The target was a zinc ribbon domain-containing protein from Eubacteriales, possibly a single domain of it, and the binder was a nanobody. All structures and binding outcomes were computational predictions, not experimental measurements.

Target sequence: MFEKLHSTSQYKIVEETANGRRYCFYCDVSKTAVFTTGPVCADSPETELLLAWGQARSYFNGCSECGRWIRDEAYNIDEMKCIECAPNKIIPRFCTDCGSPLESGTDRCPRCGRQPGNRVAAG

Starting nanobody: QVQLQESGGGLVQAGGSLRLSCAASGSSSPFAKMGWYRQAPGKQRELVAVIIDGSTSYADSVKGRFTISRDNAKNTVYLQMDSLRPEDTAVYYCNARDSDGFGERYWGQGTQVTVSS

Predicted starting complex, target first:
Amino acid sequence: MFEKLHSTSQYKIVEETANGRRYCFYCDVSKTAVFTTGPVCADSPETELLLAWGQARSYFNGCSECGRWIRDEAYNIDEMKCIECAPNKIIPRFCTDCGSPLESGTDRCPRCGRQPGNRVAAG
Amino acid sequence: QVQLQESGGGLVQAGGSLRLSCAASGSSSPFAKMGWYRQAPGKQRELVAVIIDGSTSYADSVKGRFTISRDNAKNTVYLQMDSLRPEDTAVYYCNARDSDGFGERYWGQGTQVTVSS
Repeated sequence: MFEKLHSTSQYKIVEETANGRRYCFYCDVSKTAVFTTGPVCADSPETELLLAWGQARSYFNGCSECGRWIRDEAYNIDEMKCIECAPNKIIPRFCTDCGSPLESGTDRCPRCGRQPGNRVAAG
Repeated sequence: QVQLQESGGGLVQAGGSLRLSCAASGSSSPFAKMGWYRQAPGKQRELVAVIIDGSTSYADSVKGRFTISRDNAKNTVYLQMDSLRPEDTAVYYCNARDSDGFGERYWGQGTQVTVSS
């Protein structure tokens, strides 16, 4: 077990319904949305968060160095670390609107068509 | 012990198709997350596609050309690769993992895909 692992990734509650609340979990490095839960309801806010995170956990990787939770696209699978802790030779950018990785020199996000903001891992 | 065996690689001309298979053995239940990574010479392994239960995700460079699927009865994951390009040339690795974010990861030995122009 990694001693540094955070309890969850960063998240926001994005909807409150009669059947519970829906959580959106974000990649801690790229700051992009990874997974939005179905409605979750529990006896306490702490239990509710744990149930919500349980739905999202498979979509994330734990960084062995910093303990943050990282989407597949921002994770160095060979080092078991985020790209900030173990940078690639070619540093990916991410679309700030949809979270898609962007190729070098791309003017527009191929998924959503917007001109992307640029988030590059510190290296 | 869990073992992953890839097959289906080979040499193909640009515009062609290949179907990779990865059979898992030694597990009492299907893995929650399976996927394909690839590694070109001198580069790190990069994501190609993942499947979590019925949900799929792809690298942008292969979206619309590659399709990941699985057959739980055979404990096998597939990668259908269409409209192949020379830049798809790599060793392709099957990967499997349990549902948590830090459980054991299993890798196959890899299968070579070479796309000639």

The site included helical Ser58 and Tyr59, strand residue Asn61, and loop residues Phe2, Leu5, Asp72, Ile77 and Asp78. Nanobody numbering is sequential. Below, substituted residues are the binder's, and their contact partners are the target's. Each design was made from, and compared with, the best so far, termed the parent.

## Design 1

Serine was put in place of Arg97, which hydrogen-bonded to Asn61 and the Ser58 and Phe60 backbone, and arginine in place of Phe102, which packed against Phe2 and Leu5. This set was predicted to underperform the parent by far. No reliable complex emerged. Serine was probably too short for those bonds, and arginine may have suited the hydrophobic patch poorly.

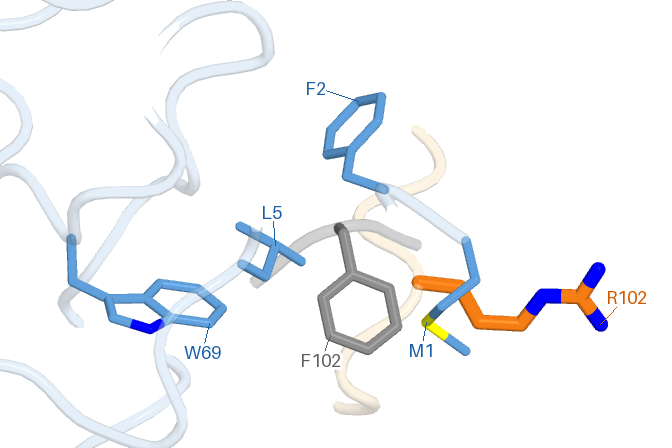
Arginine in place of Phe102, overlaid on the parent's pose near Phe2 and Leu5, with old side chains gray, new ones orange and target residues blue. These views use one predicted model apiece and draw its polar contacts as dashes; the text follows the consensus of the predictions, so the two can differ.

## Design 2

Glutamate went in place of Val50, which grazed Asp72, and tyrosine in place of Phe102, beside Phe2 and Leu5. Predicted association deteriorated sharply. The binding mode was uncertain; repulsion between glutamate and Asp72, or an unwelcome hydroxyl at 102, could have been responsible.

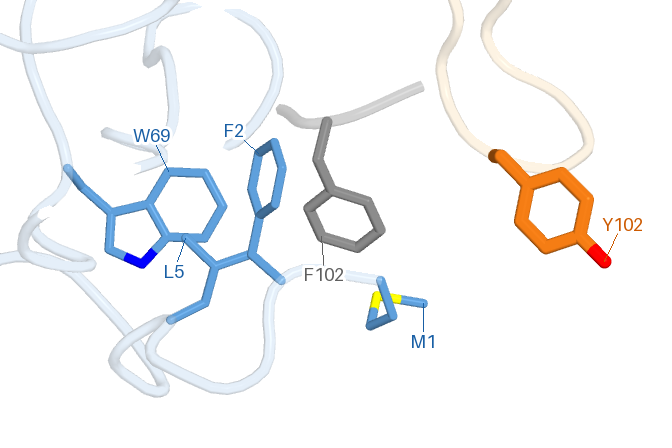
Tyrosine in place of Phe102, overlaid on the parent's pose near Phe2, Leu5 and Trp69.

## Design 3

This design had alanine in place of Ser57, which brushed Glu73, and proline in place of Arg105, which bonded to Asn61 and lay against Ile77. The change was predicted to reduce affinity. Alanine still brushed Glu73 and proline retained Ile77, but hydrogen bonds were lost from binder positions 45, 97 and 105. Proline may have distorted the base of CDR3.

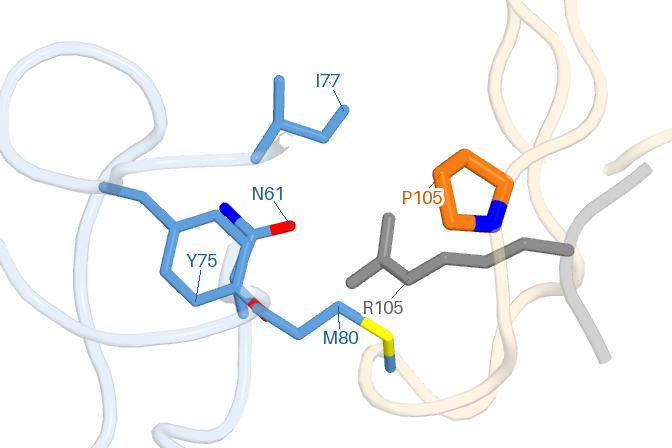
Proline in place of Arg105, with Asn61, Tyr75 and Ile77.

## Design 4

Arginine was introduced in place of Lys33, tryptophan in place of Ser99 and proline in place of Phe102. Lys33 had bonded to the Ser58 backbone and formed a salt bridge with Asp72, Ser99 had bonded to Ser58 through its backbone, and Phe102 had contacted Phe2 and Leu5. Predicted binding improved, and this design became the parent. Arginine preserved lysine's interactions, tryptophan only grazed Arg57, and proline packed against Leu5 and Ser64. Proline may have stiffened CDR3 usefully, although no substitution could be credited alone.

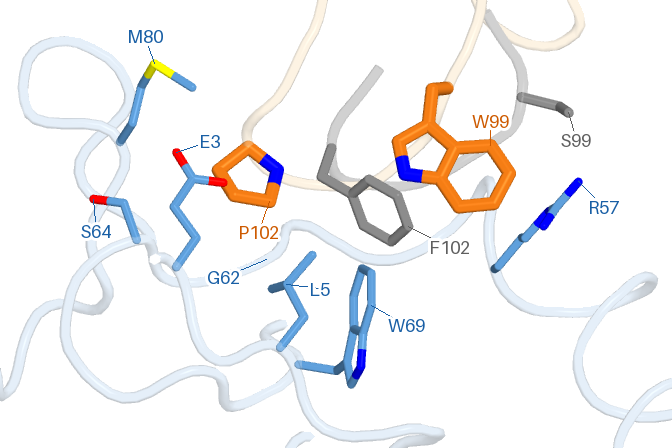
Proline in place of Phe102 and tryptophan in place of Ser99, with Leu5, Arg57 and Ser64.

## Design 5

Tryptophan was put in place of Arg33, the partner of Ser58 and Asp72, and tyrosine in place of Gly103, which skimmed Met80. The pair fell far short of the parent in predicted binding. No dependable pose was found, plausibly because tryptophan offered Asp72 no positive charge.

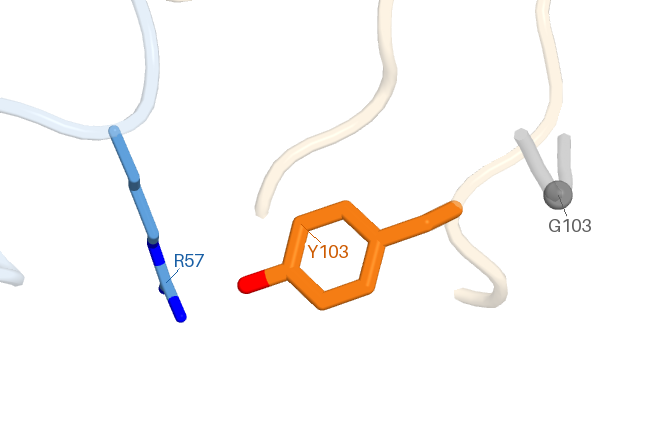
Tyrosine in place of Gly103, overlaid on the parent's pose near Arg57.

## Design 6

Glycine went in place of Ser55, which brushed Tyr59, and isoleucine in place of Arg97, which bonded to Phe60 and Asn61. Modelled association weakened greatly. The complex was uncertain, but isoleucine's hydrocarbon side chain could not have supplied arginine's hydrogen bonds.

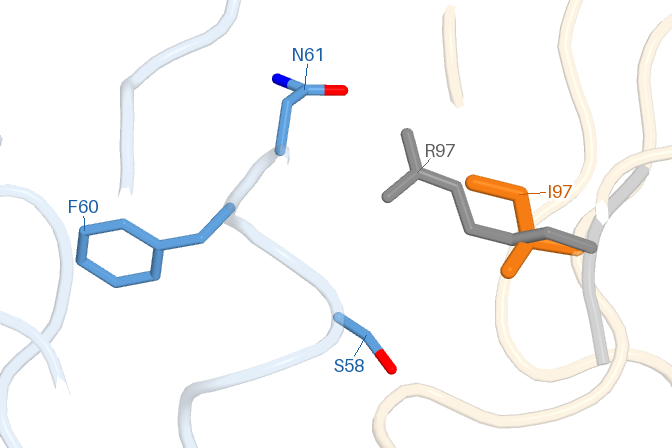
Isoleucine in place of Arg97, overlaid on the parent's pose near Ser58, Phe60 and Asn61.

## Design 7

This design had glycine in place of Arg33, asparagine in place of Asp100 and proline in place of Gly101. Arg33 had engaged Ser58 and Asp72, Asp100 had paired with Arg57 and packed against Trp69, and Gly101 had grazed Leu5 and Trp69. A large affinity loss was predicted. No credible pose remained, perhaps because the charges needed for salt bridges were gone.

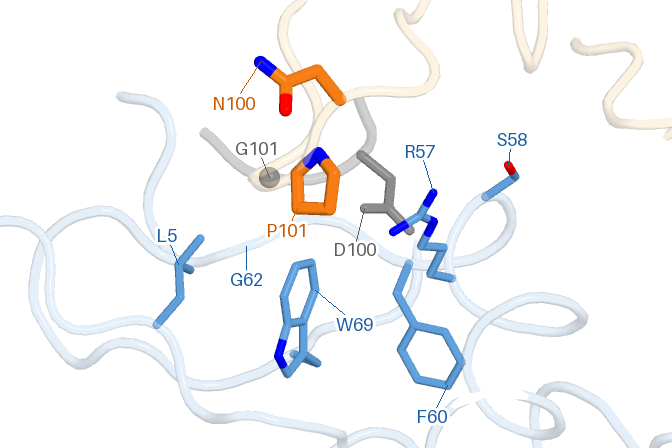
Asparagine in place of Asp100 and proline in place of Gly101, overlaid on the parent's pose near Leu5, Arg57 and Trp69.

## Design 8

Aspartate was introduced in place of both Gly54 and Glu104, neither of which touched the target consistently. Predicted binding rose, making this the parent. Neither aspartate made a lasting contact, but binder Arg105 gained packing and a hydrogen bond with Tyr75, while binder Gln44 left Asn88. Any benefit was presumably indirect, through loop shape.

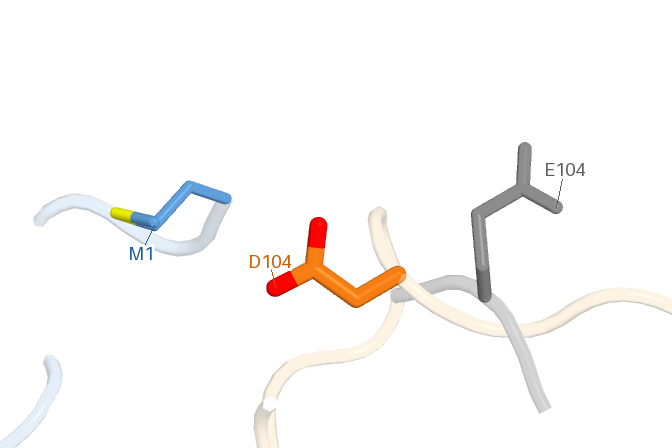
Aspartate in place of Glu104, with Met1.

## Design 9

Threonine was put in place of Ile52, which packed against Ser58 and Tyr59, and tyrosine in place of Pro102, then lightly touching Phe2 and Gly62. The set was computed to underperform the parent severely. Its pose was unreliable. Threonine may have covered the helix less well, or tyrosine may have relaxed a useful bend.

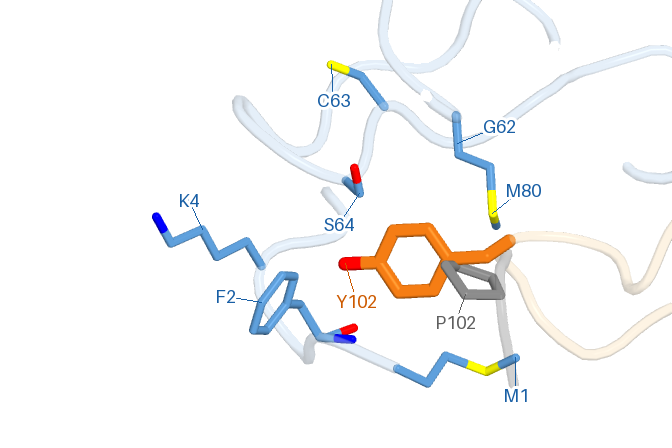
Tyrosine in place of Pro102, with Phe2, Gly62 and Ser64.

## Design 10

Proline went in place of Ala32, which grazed Ser58, and asparagine in place of Gly103, then without a stable partner. Predicted association improved, and both were carried forward as the parent. Proline still grazed Ser58 and asparagine packed against Phe2, although binder Arg105 lost its bond to Asn61. The added packing or reduced loop flexibility may have helped.

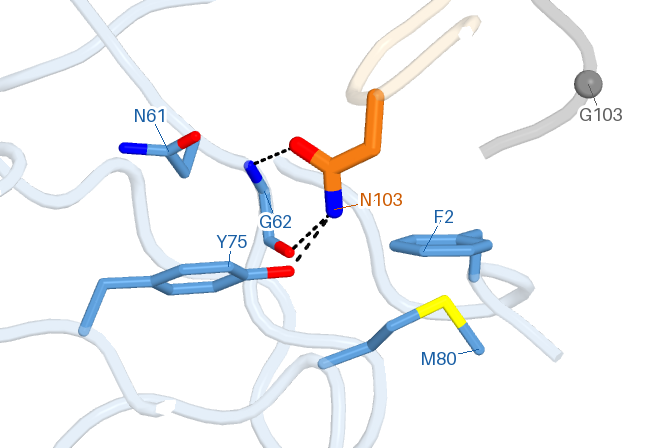
Asparagine in place of Gly103 near Phe2, with the previous binder overlaid on the new pose.

## Design 11

This design had tyrosine in place of Arg33, asparagine in place of Ile52 and valine in place of Ser55. The old residues had touched Ser58 and Asp72, Ser58 and Tyr59, and Tyr59 (lightly), respectively. The change was predicted to lower affinity greatly. No trustworthy complex formed, plausibly because both the positive charge and the hydrophobic cover for the helix were removed.

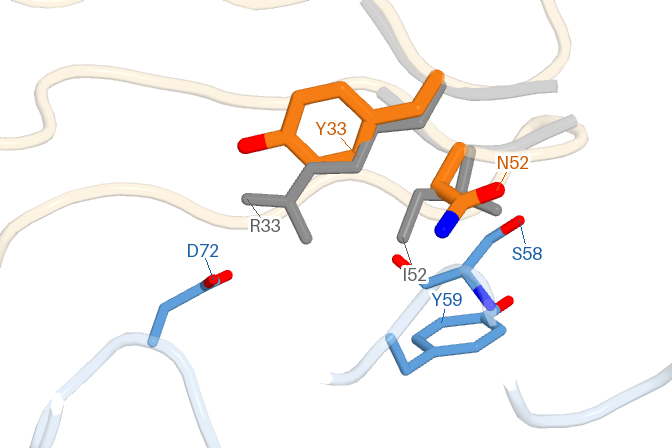
Tyrosine in place of Arg33 and asparagine in place of Ile52, overlaid on the parent's pose near Ser58, Tyr59 and Asp72.

## Design 12

Threonine was introduced in place of Arg97, bonded to Phe60 and Asn61, and isoleucine in place of Pro102, now nestled against Phe2, Leu5 and Trp69. Predicted binding declined steeply. The pose shifted: threonine had no lasting contact and isoleucine lay against Gly62 and Ser64. Binder Arg105 regained Asn61 and binder Gln44 regained Asn88, apparently without compensating.

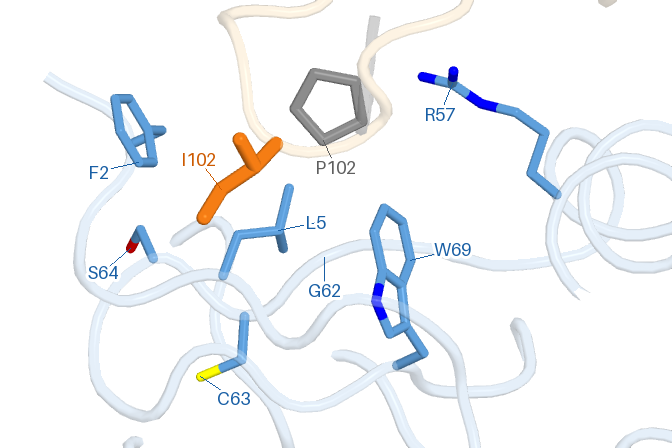
Isoleucine in place of Pro102, with Phe2, Leu5, Gly62, Ser64 and Trp69.

## Design 13

Leucine was put in place of Pro32, glycine in place of Ser55 and proline in place of Asp100; the old residues had only brushed Ser58, Tyr59 and Arg57, respectively. The set trailed the parent in predicted binding. Leucine packed against Ser58, glycine lost Tyr59, and proline still brushed Arg57. These small differences did not explain the result.

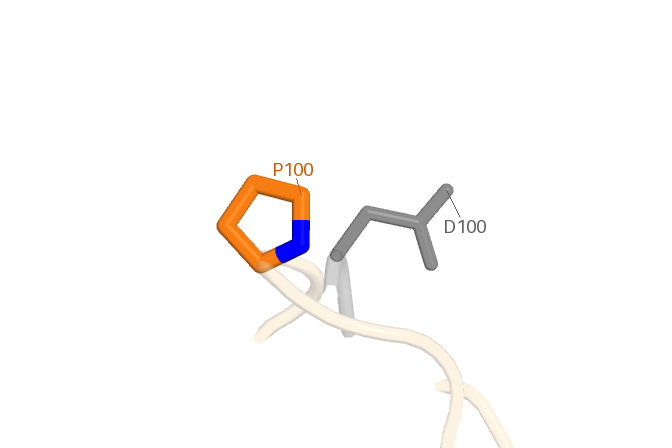
Proline in place of Asp100, with no target residue close enough to draw.

## Design 14

Arginine went in place of Ser55, which grazed Tyr59, and glutamine in place of Arg105, which grazed Tyr75, Ile77 and Met80. Modelled association deteriorated. Arginine lightly touched Phe35 and Tyr59, and glutamine kept Tyr75 and Ile77 but not Met80. Such marginal contacts offered no clear cause.

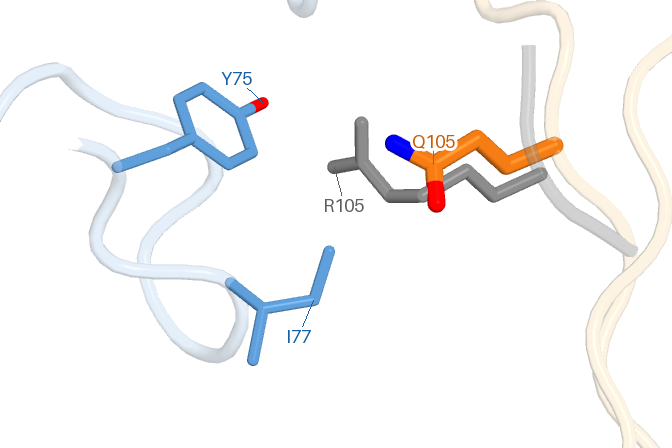
Glutamine in place of Arg105 near Tyr75 and Ile77, with the parent overlaid on the new pose.

## Design 15

This design had glycine in place of Asp53, phenylalanine in place of Pro102 and glycine in place of Asn103. Asp53 had no steady partner, Pro102 had contacted Phe2, Leu5 and Trp69, and Asn103 had contacted Phe2. The change was predicted to reduce affinity. Gly53 stayed unengaged, phenylalanine packed against Met1, Phe2, Leu5 and Ser64, and Gly103 skimmed Met80. Looser loops may have been costly, as may a new like-charge approach between binder Asp60 and target Glu103.

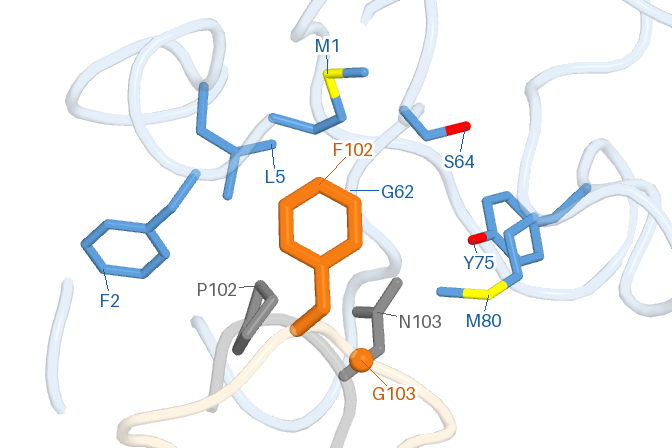
Phenylalanine in place of Pro102 and glycine in place of Asn103, with Phe2, Leu5, Ser64 and Met80.

## Design 16

Phenylalanine was introduced in place of Arg97, the partner of Phe60 and Asn61, and isoleucine in place of Gly101, which brushed Arg57. Predicted binding declined. Phenylalanine packed against Arg57, isoleucine had no stable contact, binder Asp60 paired with Arg111, and binder Asn103 reached Met80. These gains apparently did not offset the lost hydrogen bonds.

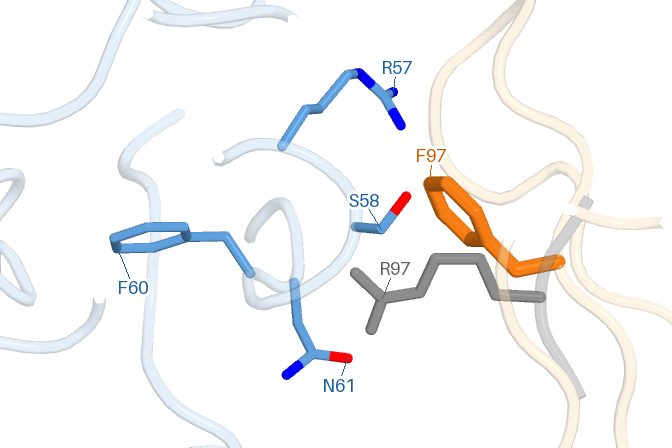
Phenylalanine in place of Arg97, with Arg57, Phe60 and Asn61.

## Design 17

Serine was put in place of Arg33, which engaged Ser58 and Asp72, and tryptophan in place of Gly101, which grazed Arg57. The pair was predicted to perform far below the parent. No reliable pose emerged. Serine could not form the salt bridge, and tryptophan may have crowded the loop.

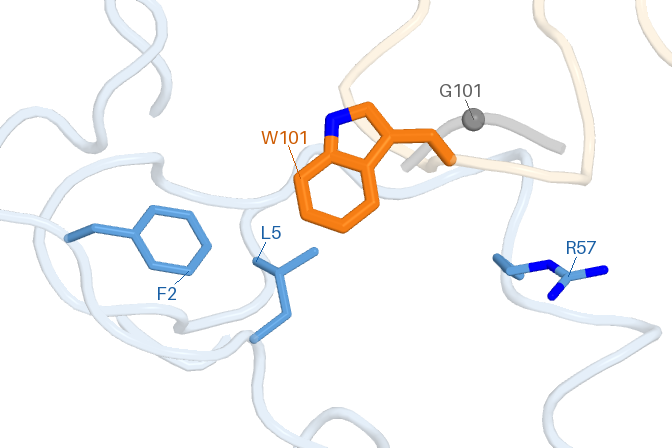
Tryptophan in place of Gly101, with Phe2, Leu5 and Arg57.

## Design 18

Asparagine went in place of Arg33, the partner of Ser58 and Asp72, and leucine in place of Arg97, the partner of Phe60 and Asn61. Predicted association deteriorated greatly. The complex was uncertain, probably because neither shorter, neutral side chain could sustain arginine's polar interactions.

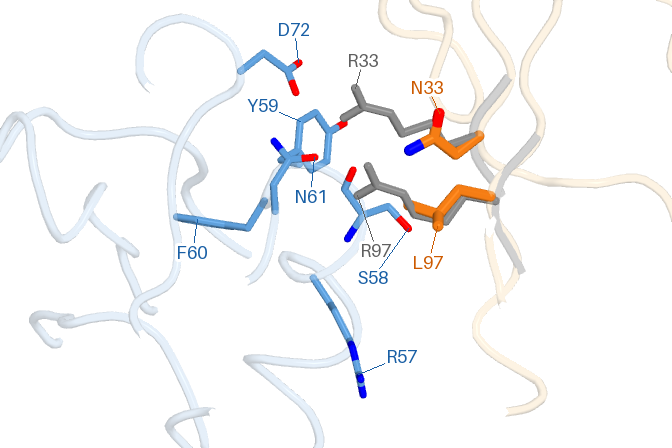
Asparagine in place of Arg33 and leucine in place of Arg97, overlaid on the parent's pose near Ser58, Phe60, Asn61 and Asp72.

## What the predictions favored

Design 10 was the best overall, with a confidently modelled interface and far better predicted binding than the start. It had acquired Pro32, Arg33, Asp54, Trp99, Pro102, Asn103 and Asp104.

Final nanobody: QVQLQESGGGLVQAGGSLRLSCAASGSSSPFPRMGWYRQAPGKQRELVAVIIDDSTSYADSVKGRFTISRDNAKNTVYLQMDSLRPEDTAVYYCNARDWDGPNDRYWGQGTQVTVSS

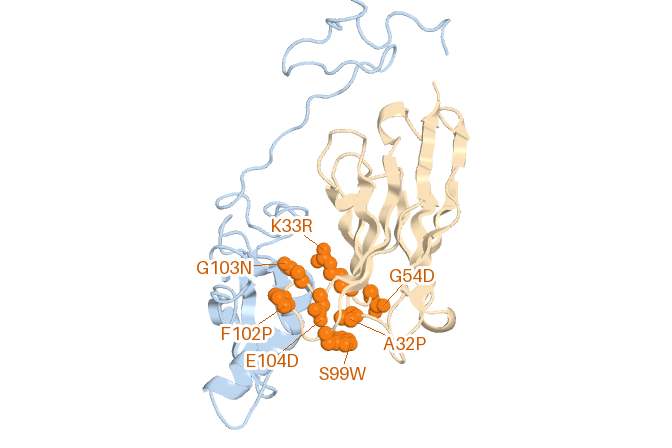
The final complex, with the target pale blue, the binder pale orange and side chains differing from the start as orange spheres.

The predictions favored a long, positive side chain at binder position 33 for target Ser58 and Asp72, and arginine at 97 for the Phe60 backbone and Asn61. They also favored hydrophobic Ile52 against target Ser58 and Tyr59, and compact Pro102 with Asn103 at the target patch formed by Phe2, Leu5 and Trp69. The binder's framework, never varied, contributed too: Tyr37, Arg45 and Trp107 packed against target Ile77, and Arg45 formed a salt bridge with target Asp78.

The predictions disfavored neutral residues at 33 or 97, polar ones at 52, glutamate at 50 near target Asp72, and replacement of Pro102 or Arg105. Because every design combined substitutions, these preferences remained inferences, best supported at positions 33 and 97.